Student: The target is a DUF6941 family protein from Enterococcus: MYVNIFFAEGMENQQQGFAQRLSVINPFVAMRAPFIPTALSFTVGIVINGIKPNTSYDFDISITNKETGQEAFKQTINSFSIPEENMDNLTINFDLKNVPFENEGEYECVFSIGSYAKSESLFSQVHNPV

The starting binder is: EEEEEEEEEIFRLLEEQALRFLEEEDDEDVTDEREITMKKEGDTWTATAEKIEYDPDTGKKQRITMEIIRTKDGNLFLTIRVDNENN

Predicted structure:
């Protein structure tokens, strides 16, 4: 099973007839805000290969400050299944609005599906415009 | 109209997924405002389910939307939107 985690300002499914295309809008690893603490909005994109059809999976995602332990975001989706045969590829968009970031620094985004887990770092920074 | 039975099976499967999403609230204090919307546009089927959850420990109110998009070629896109309304 292969999992990629990325952060962006948005993700869109572009529909062109029978074809679907995924567009990633302004990907980043650091979010900047004029002040922290604040609430930030962004997308966590998950691309998974190796999901079996007609199999139920539990999904867990969390975003936690690595120094303070603040849990900025947590969500569980239980018993998600893909009903089609030969469907290996799953794209999950977590469109998050007003997520509280209490501190600057490194956050760890952990995504788990069944017994598999992957993590990716996300940074929150104060941007002091002059 | 020749493929209507196949299209109804797709709708049924997507509806089942949306209903499971709403059923995850069985031991919470969620006072639910649950909605399910189903549509087909061209070769794309969409199921949307929405619920509101309250965390009594933090006072946070979250609007959670699950959108499942399935295409005729078998691709699946899942969007989970979480709106934190306590800011």
């Amino acid at each position: 099973m292969y999992v990629n985690i990325f952060f962006a300002e948005g993700m869109e499914n572009q529909q062109q007839g029978f074809a679907q295309r995924l567009s990633v809008i302004n990907p980043f690893v650091a979010m900047r805000a004029p002040f922290i603490p604040t609430a930030l909005s962004f997308t966590v994109g998950i691309v998974i290969n190796g999901i079996k059809p007609n199999t139920s999976y539990d999904f867990d995602i969390s975003i936690t400050n690595k120094e303070t332990g603040q849990e900025a975001f947590k969500q569980t989706i239980n018993s998600f299944s893909i009903p089609e045969e030969n469907m290996d590829n799953l794209t999950i968009n977590f469109d998050l609005k007003n997520v509280p970031f209490e501190n600057e620094g490194e956050y760890e985004c952990v995504f788990s599906i069944g017994s598999y887990a992957k993590s990716e770092s996300l940074f929150s920074q104060v941007h002091n415009p002059v | 109209e020749e493929e209507e039975e196949e299209e109804e099976e797709i709708f049924r499967l997507l509806e089942e997924q949306a209903l499971r999403f709403l059923e995850e609230e069985d031991d919470e204090d969620v006072t639910d405002e649950r909605e399910i919307t189903m549509k087909k546009e061209g070769d794309t089927w969409t199921a949307t389910a929405e619920k509101i959850e309250y965390d009594p420990d933090t006072g946070k109110k979250q609007r959670i939307t699950m959108e499942i998009i399935r295409t005729k070629d078998g691709n699946l896109f899942l969007t989970i939107r979480v709106d934190n309304e306590n800011n």

Every structure and every verdict on binding here is computed, not measured.

For the first step, is a binder with T to K at position 79 and D to E at position 83 predicted to be better, worse or the same?

Tutor: About the same. On the binder's fifth strand, K79 trades a hydrogen bond to target N93 for a salt bridge with D95, while E83 loses the hydrogen bond to target N98. Gains and losses may cancel, and the starting design remains the template.

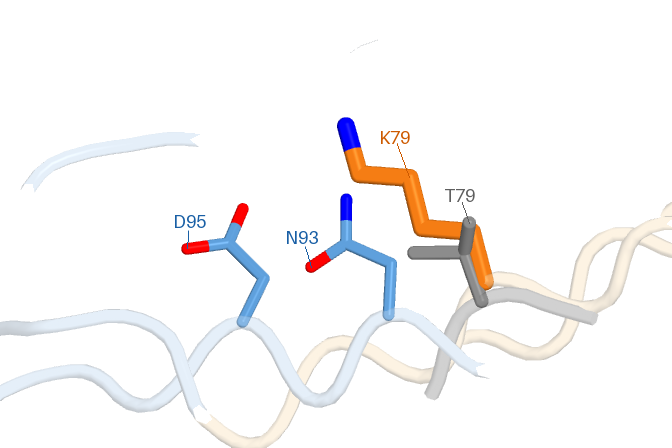
T to K at position 79 beside target N93 and D95, with old side chains gray, new ones orange and target residues blue. In every panel, a dashed line is a polar contact in that particular model; only those that persist from model to model count as bonds in the text.

Student: Would E to D at position 24, R to K at 70 and D to K at 83 tighten or loosen the modelled grip?

Tutor: Neither, likely. The shorter D24 in a binder loop no longer reaches target N78, but K70 preserves the salt bridge with target E84. K83 still rests against target K97, despite their like charges.

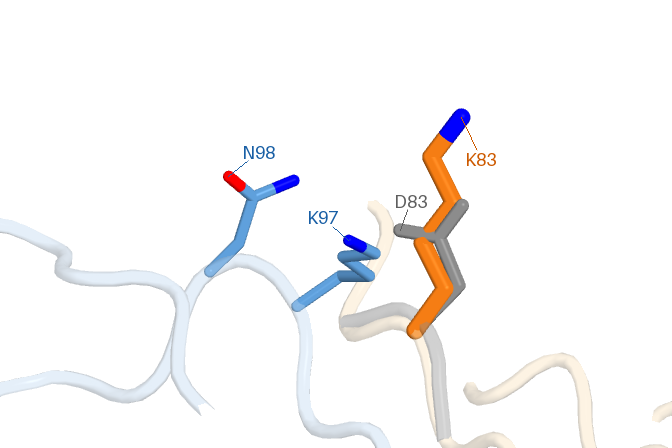
D to K at position 83, with target K97 and N98.

Student: How do L to D at position 13, L to I at 78 and N to S at 84 alter the predicted interaction?

Tutor: It is diminished. D13, in the binder's first helix, all but leaves target P83. On the fifth strand, I78 exchanges target F59 for L90, and S84 loses the hydrogen bonds to target K97 and N98. Any of these could be responsible.

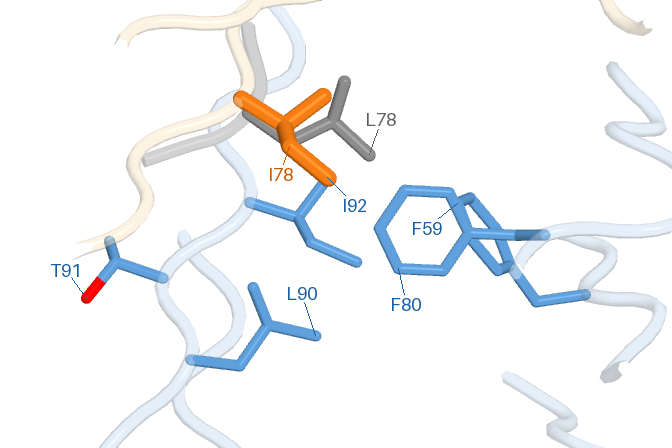
L to I at position 78, with target F59, F80 and I92.

Student: Is L to T at position 13, with L to K at 19, expected to beat the template?

Tutor: It comes out about level. T13 still lies against target P83, so a smaller side chain appears sufficient. Binder position 19 has no lasting target contact either way.

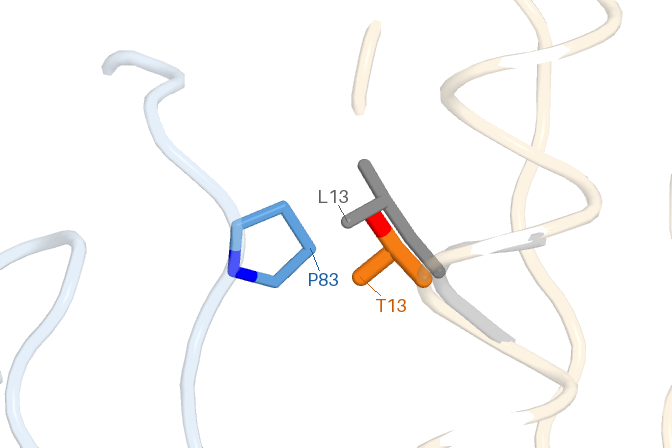
L to T at position 13, with target P83.

Student: Would F to W at position 21 and N to R at 75 tighten or loosen the predicted hold?

Tutor: Probably neither. The binder's W21 covers target I77 as phenylalanine does. R75 adds packing against target Q20 and M87 and a hydrogen bond to the Q20 backbone, without evident benefit.

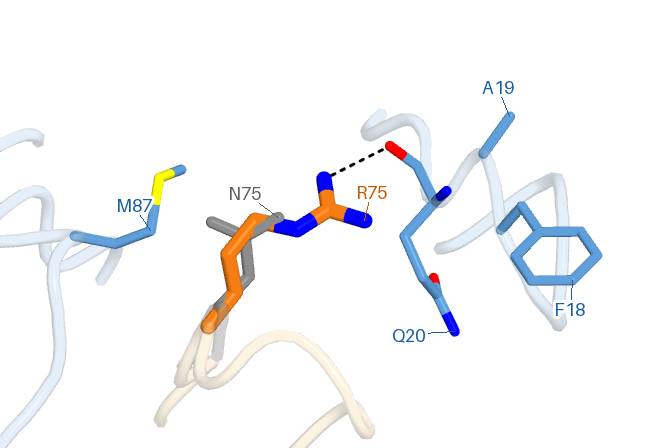
N to R at position 75, with target Q20 and M87.

Student: What do E to G at position 41 and T to I at 71 do to the modelled interaction?

Tutor: They leave it essentially unaltered. The binder's E41 only grazes target Q15, so glycine gives up little. On the fourth strand, I71 sits against target Q20 just as threonine does.

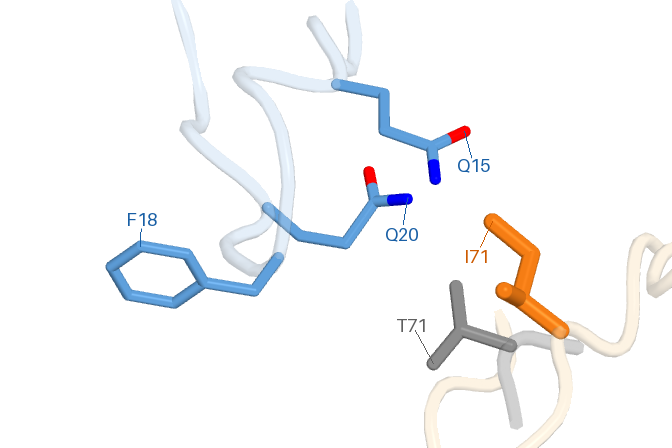
T to I at position 71, with target Q15 and Q20.

Student: Are Q to N at position 17, I to K at 64 and V to I at 82 predicted to be better, worse or the same?

Tutor: Better, and this becomes the template. In the binder's helix, N17 gives up a hydrogen bond to the side chain of target S81, keeps one to its backbone and gains packing on F80. K64 hydrogen-bonds to target Q75, which isoleucine merely brushes. I82 keeps target F73 and L96 and also reaches Q75. Its extra carbon may fill space there, but the three mutations share the credit.

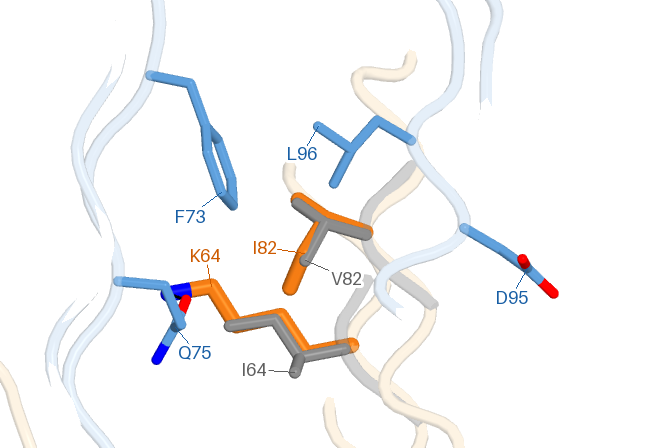
V to I at position 82 and I to K at 64, with target F73, Q75 and L96.

Student: Would K to P at position 64, I to Q at 69 and F to W at 77 tighten or loosen the computed grip?

Tutor: Loosen it greatly. The binder's Q69 gains a hydrogen bond to target N13, and W77 spreads from target Q20 onto N13, L22 and T91. But P64 loses target Q75. Proline lacks a backbone NH and suits strands poorly, so it may also disturb the binder's sheet.

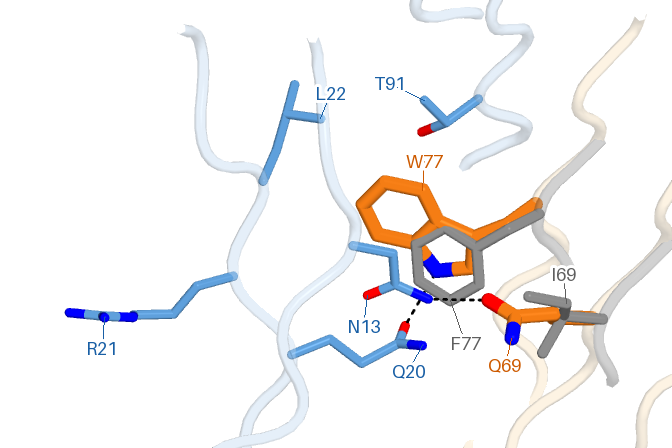
F to W at position 77 and I to Q at 69, with target N13, Q20, L22 and T91.

Student: How do P to K at position 56 and D to E at 83 affect the predicted interaction?

Tutor: They leave it much as it is. Binder position 56 lies in a loop with no stable target contact, and E83 leans on target K97 as aspartate does.

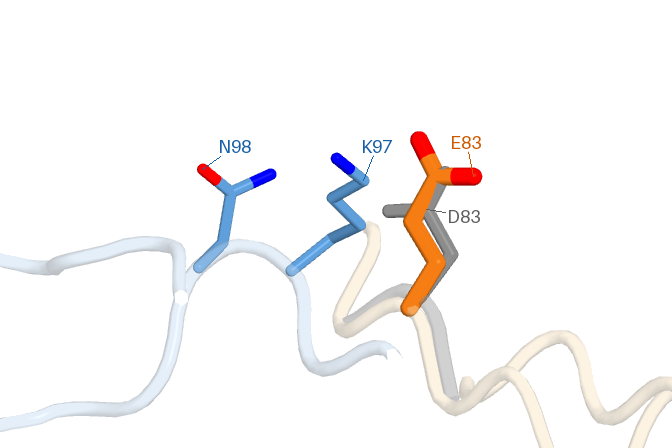
D to E at position 83, with target K97 and N98.

Student: Is R to Q at position 70, with R to H at 81, modelled as better or worse than the template?

Tutor: About the same. The binder loses salt bridges to target E85 and D95, respectively, but Q70 meets target P83, and H81 stays against D95 while removing a like charge near target K97. These changes may offset one another.

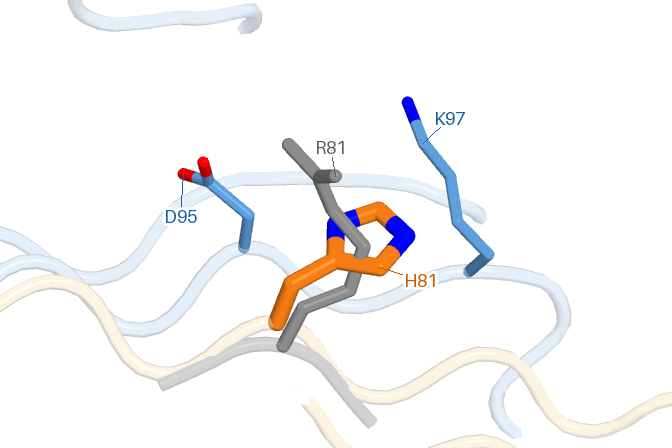
R to H at position 81, with target D95 and K97.

Student: Would R to A at position 20, L to Y at 78 and I to R at 82 tighten or loosen the predicted hold?

Tutor: Loosen it sharply. The binder's A20 cannot make arginine's hydrogen bonds to target S79 and S81. Y78 keeps leucine's contacts and adds target I77, but brings bulk and a hydroxyl into a hydrophobic patch. R82 reaches the backbone of target K74, loses Q75 and L96, and puts a charge beside F73. Each is a plausible cost.

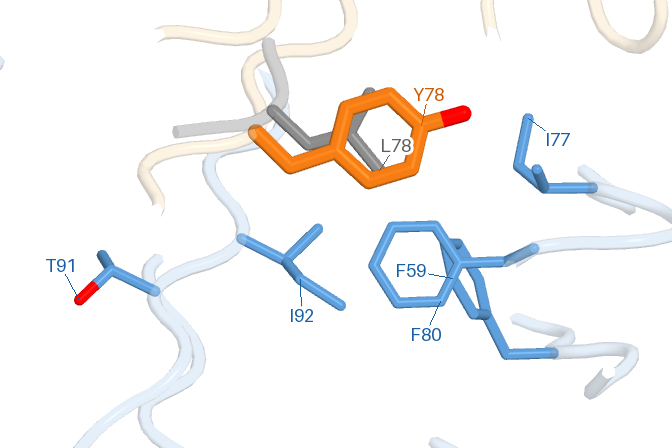
L to Y at position 78, with target F59, I77, F80 and I92.

Student: How do F to Q at position 77, T to I at 79 and D to E at 83 change the modelled interaction?

Tutor: Hardly at all. The binder's Q77 swaps packing on target Q20 for a hydrogen bond to N13 and contact with T91. I79 and E83 stay against target N93 and K97. This face of the strand seems tolerant.

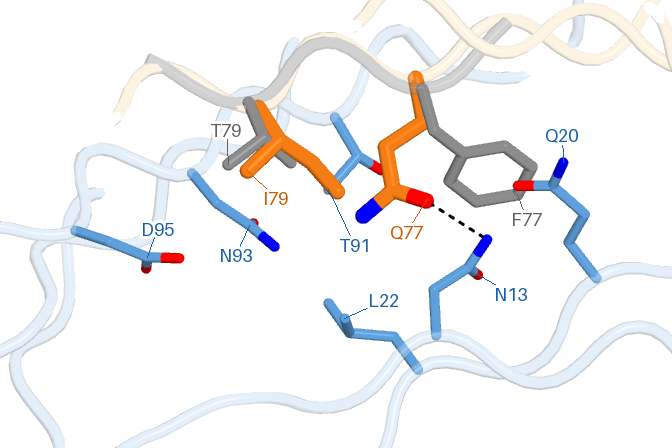
F to Q at position 77 and T to I at 79, with target N13, Q20, T91 and N93.

Student: Is G to A at position 74, with N to K at 84, expected to be better, worse or the same?

Tutor: The same, roughly. The binder's A74 gains contact with target E85. K84 loses asparagine's side-chain hydrogen bonds but keeps its backbone bonds to target K97 and N98, which may matter more.

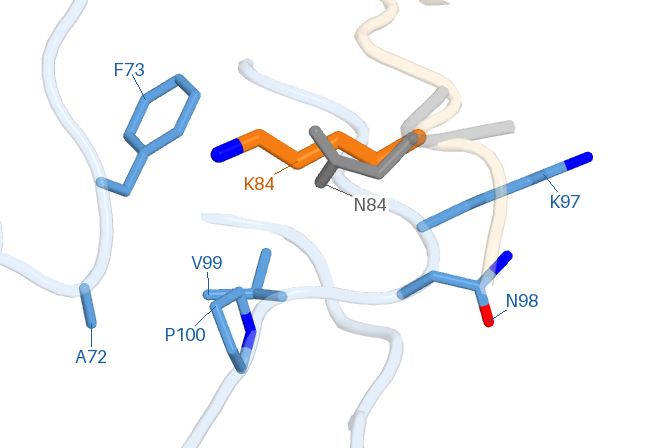
N to K at position 84, with target K97 and N98.

Student: On the current template, would T to K at position 79 and D to E at 83 tighten or loosen the predicted grip?

Tutor: Tighten it, and both are carried forward. K79 keeps target N93 and adds a salt bridge with D95, while E83 stays on K97. Binder R70 also trades its salt bridge with target E85 for hydrogen bonds to E84 and N86. E83 makes little difference in other variants of this template, so K79 is the likelier contributor. The same pair is neutral in the first step, perhaps because only there does it cost a bond between position 83 and target N98.

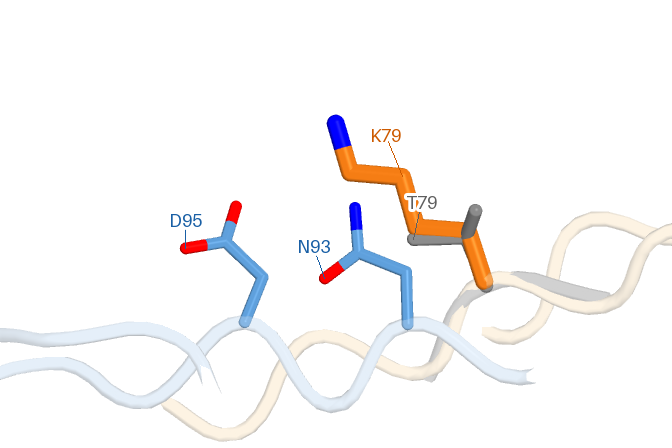
T to K at position 79, with target N93 and D95.

Student: What do T to V at position 71 and L to N at 78 do to the computed interaction?

Tutor: They diminish it greatly. The binder's V71 gains contact with target Q20. N78 retains the backbone pairing with target T91 and N93, but loses F59 and I92, keeping only F80. A small polar group suits that oily patch poorly and is the likelier cause.

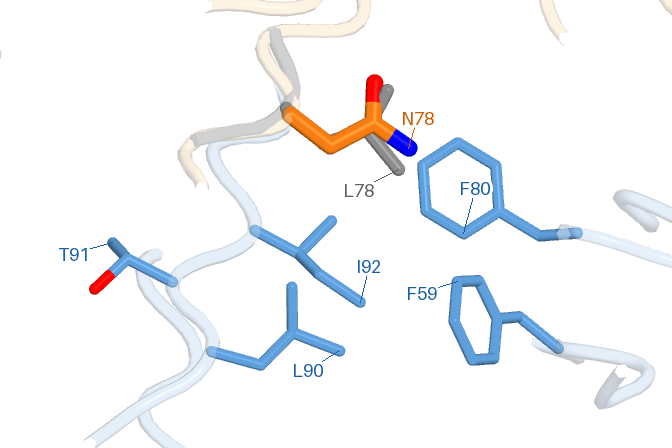
L to N at position 78, with target F59, F80 and I92.

Student: Are E to I at position 6 and E to R at 9 predicted to be better or worse than the template?

Tutor: Better, giving a new template. In the binder's first helix, E6 sits near the like-charged target E85, whereas I6 nestles against E84 and E85. Position 9 goes from no regular contact to a salt bridge with E84, and binder I10 now meets target P83 and E84. Relieving repulsion and adding attraction plausibly both help at this acidic loop.

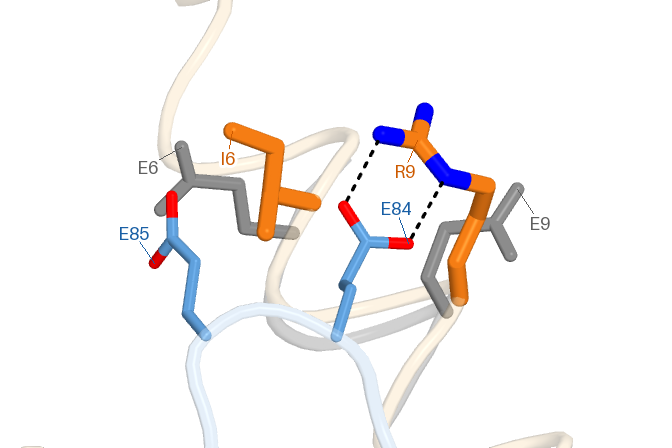
E to I at position 6 and E to R at 9, with target E84 and E85.

Student: Would N to Y at position 17 and R to K at 20 tighten or loosen the modelled hold?

Tutor: Loosen it considerably. The binder's Y17 keeps asparagine's contacts with target F80 and S81, but K20 loses the hydrogen bond to the backbone of target S79. Binder I6 and R9 also come away from the acidic loop, suggesting that the helix shifts, whether from tyrosine's bulk or the loss of arginine.

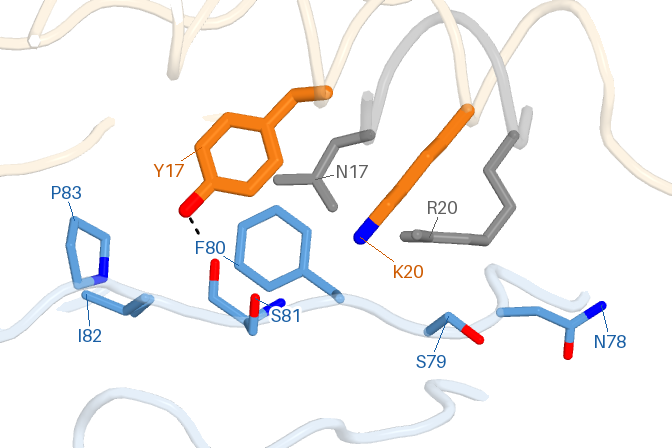
N to Y at position 17 and R to K at 20, with target S79, F80 and S81.

Student: How do G to Y at position 74, K to D at 79 and I to W at 82 alter the predicted interaction?

Tutor: It is much diminished. The binder's Y74 touches target N86 but loses glycine's backbone bonds to N86 and M87. D79 hydrogen-bonds to target N93 but forfeits the salt bridge with D95. W82 keeps target F73 and trades Q75 and L96 for V99, perhaps being too large for isoleucine's place. The blame cannot be divided among them.

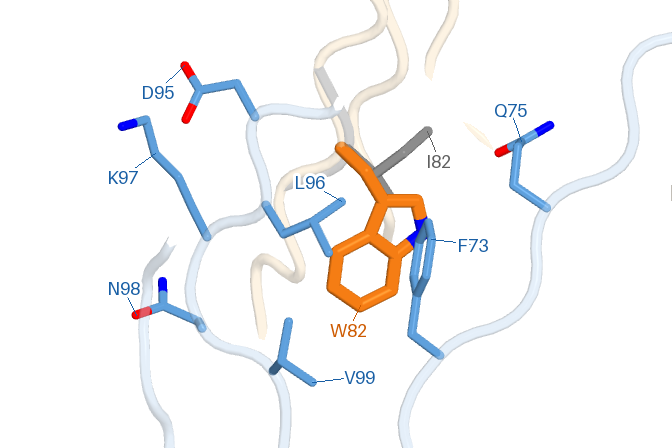
I to W at position 82, with target F73, Q75, L96 and V99.

Student: Which design is best overall?

Tutor: The one carrying I6, R9, N17, K64, K79, I82 and E83. It is predicted to bind far better than the start, with a confidently modelled interface: EEEEEIEERIFRLLEENALRFLEEEDDEDVTDEREITMKKEGDTWTATAEKIEYDPDTGKKQRKTMEIIRTKDGNLFLKIRIENENN

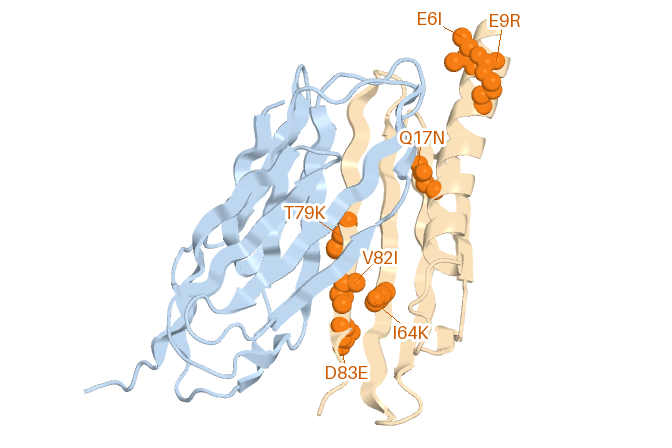
The final complex, with the target pale blue, the binder pale orange and side chains that differ from the start as orange spheres.

Student: What does this target want from a binder?

Tutor: The predictions favor a strand whose backbone pairs with target T91, N93, D95 and K97, through binder positions 78, 80, 82 and 84. They favor medium-sized aliphatic side chains along it: L78 against target F59, F80 and I92, I80 against I77 and F94, and I82 against F73 and L96. Around this core, they favor binder K79 opposite target D95, K64 by Q75, N17 and R20 along S79 to S81, and neutral or positive residues at 6 and 9, facing E84 and E85. Binder positions 71, 77 and 83 appear forgiving.

Although these mutations come in combinations, the predictions argue against replacing binder L78 or R20, bulky residues at 17, 74 or 82, proline at 64, and acids facing the target's acids.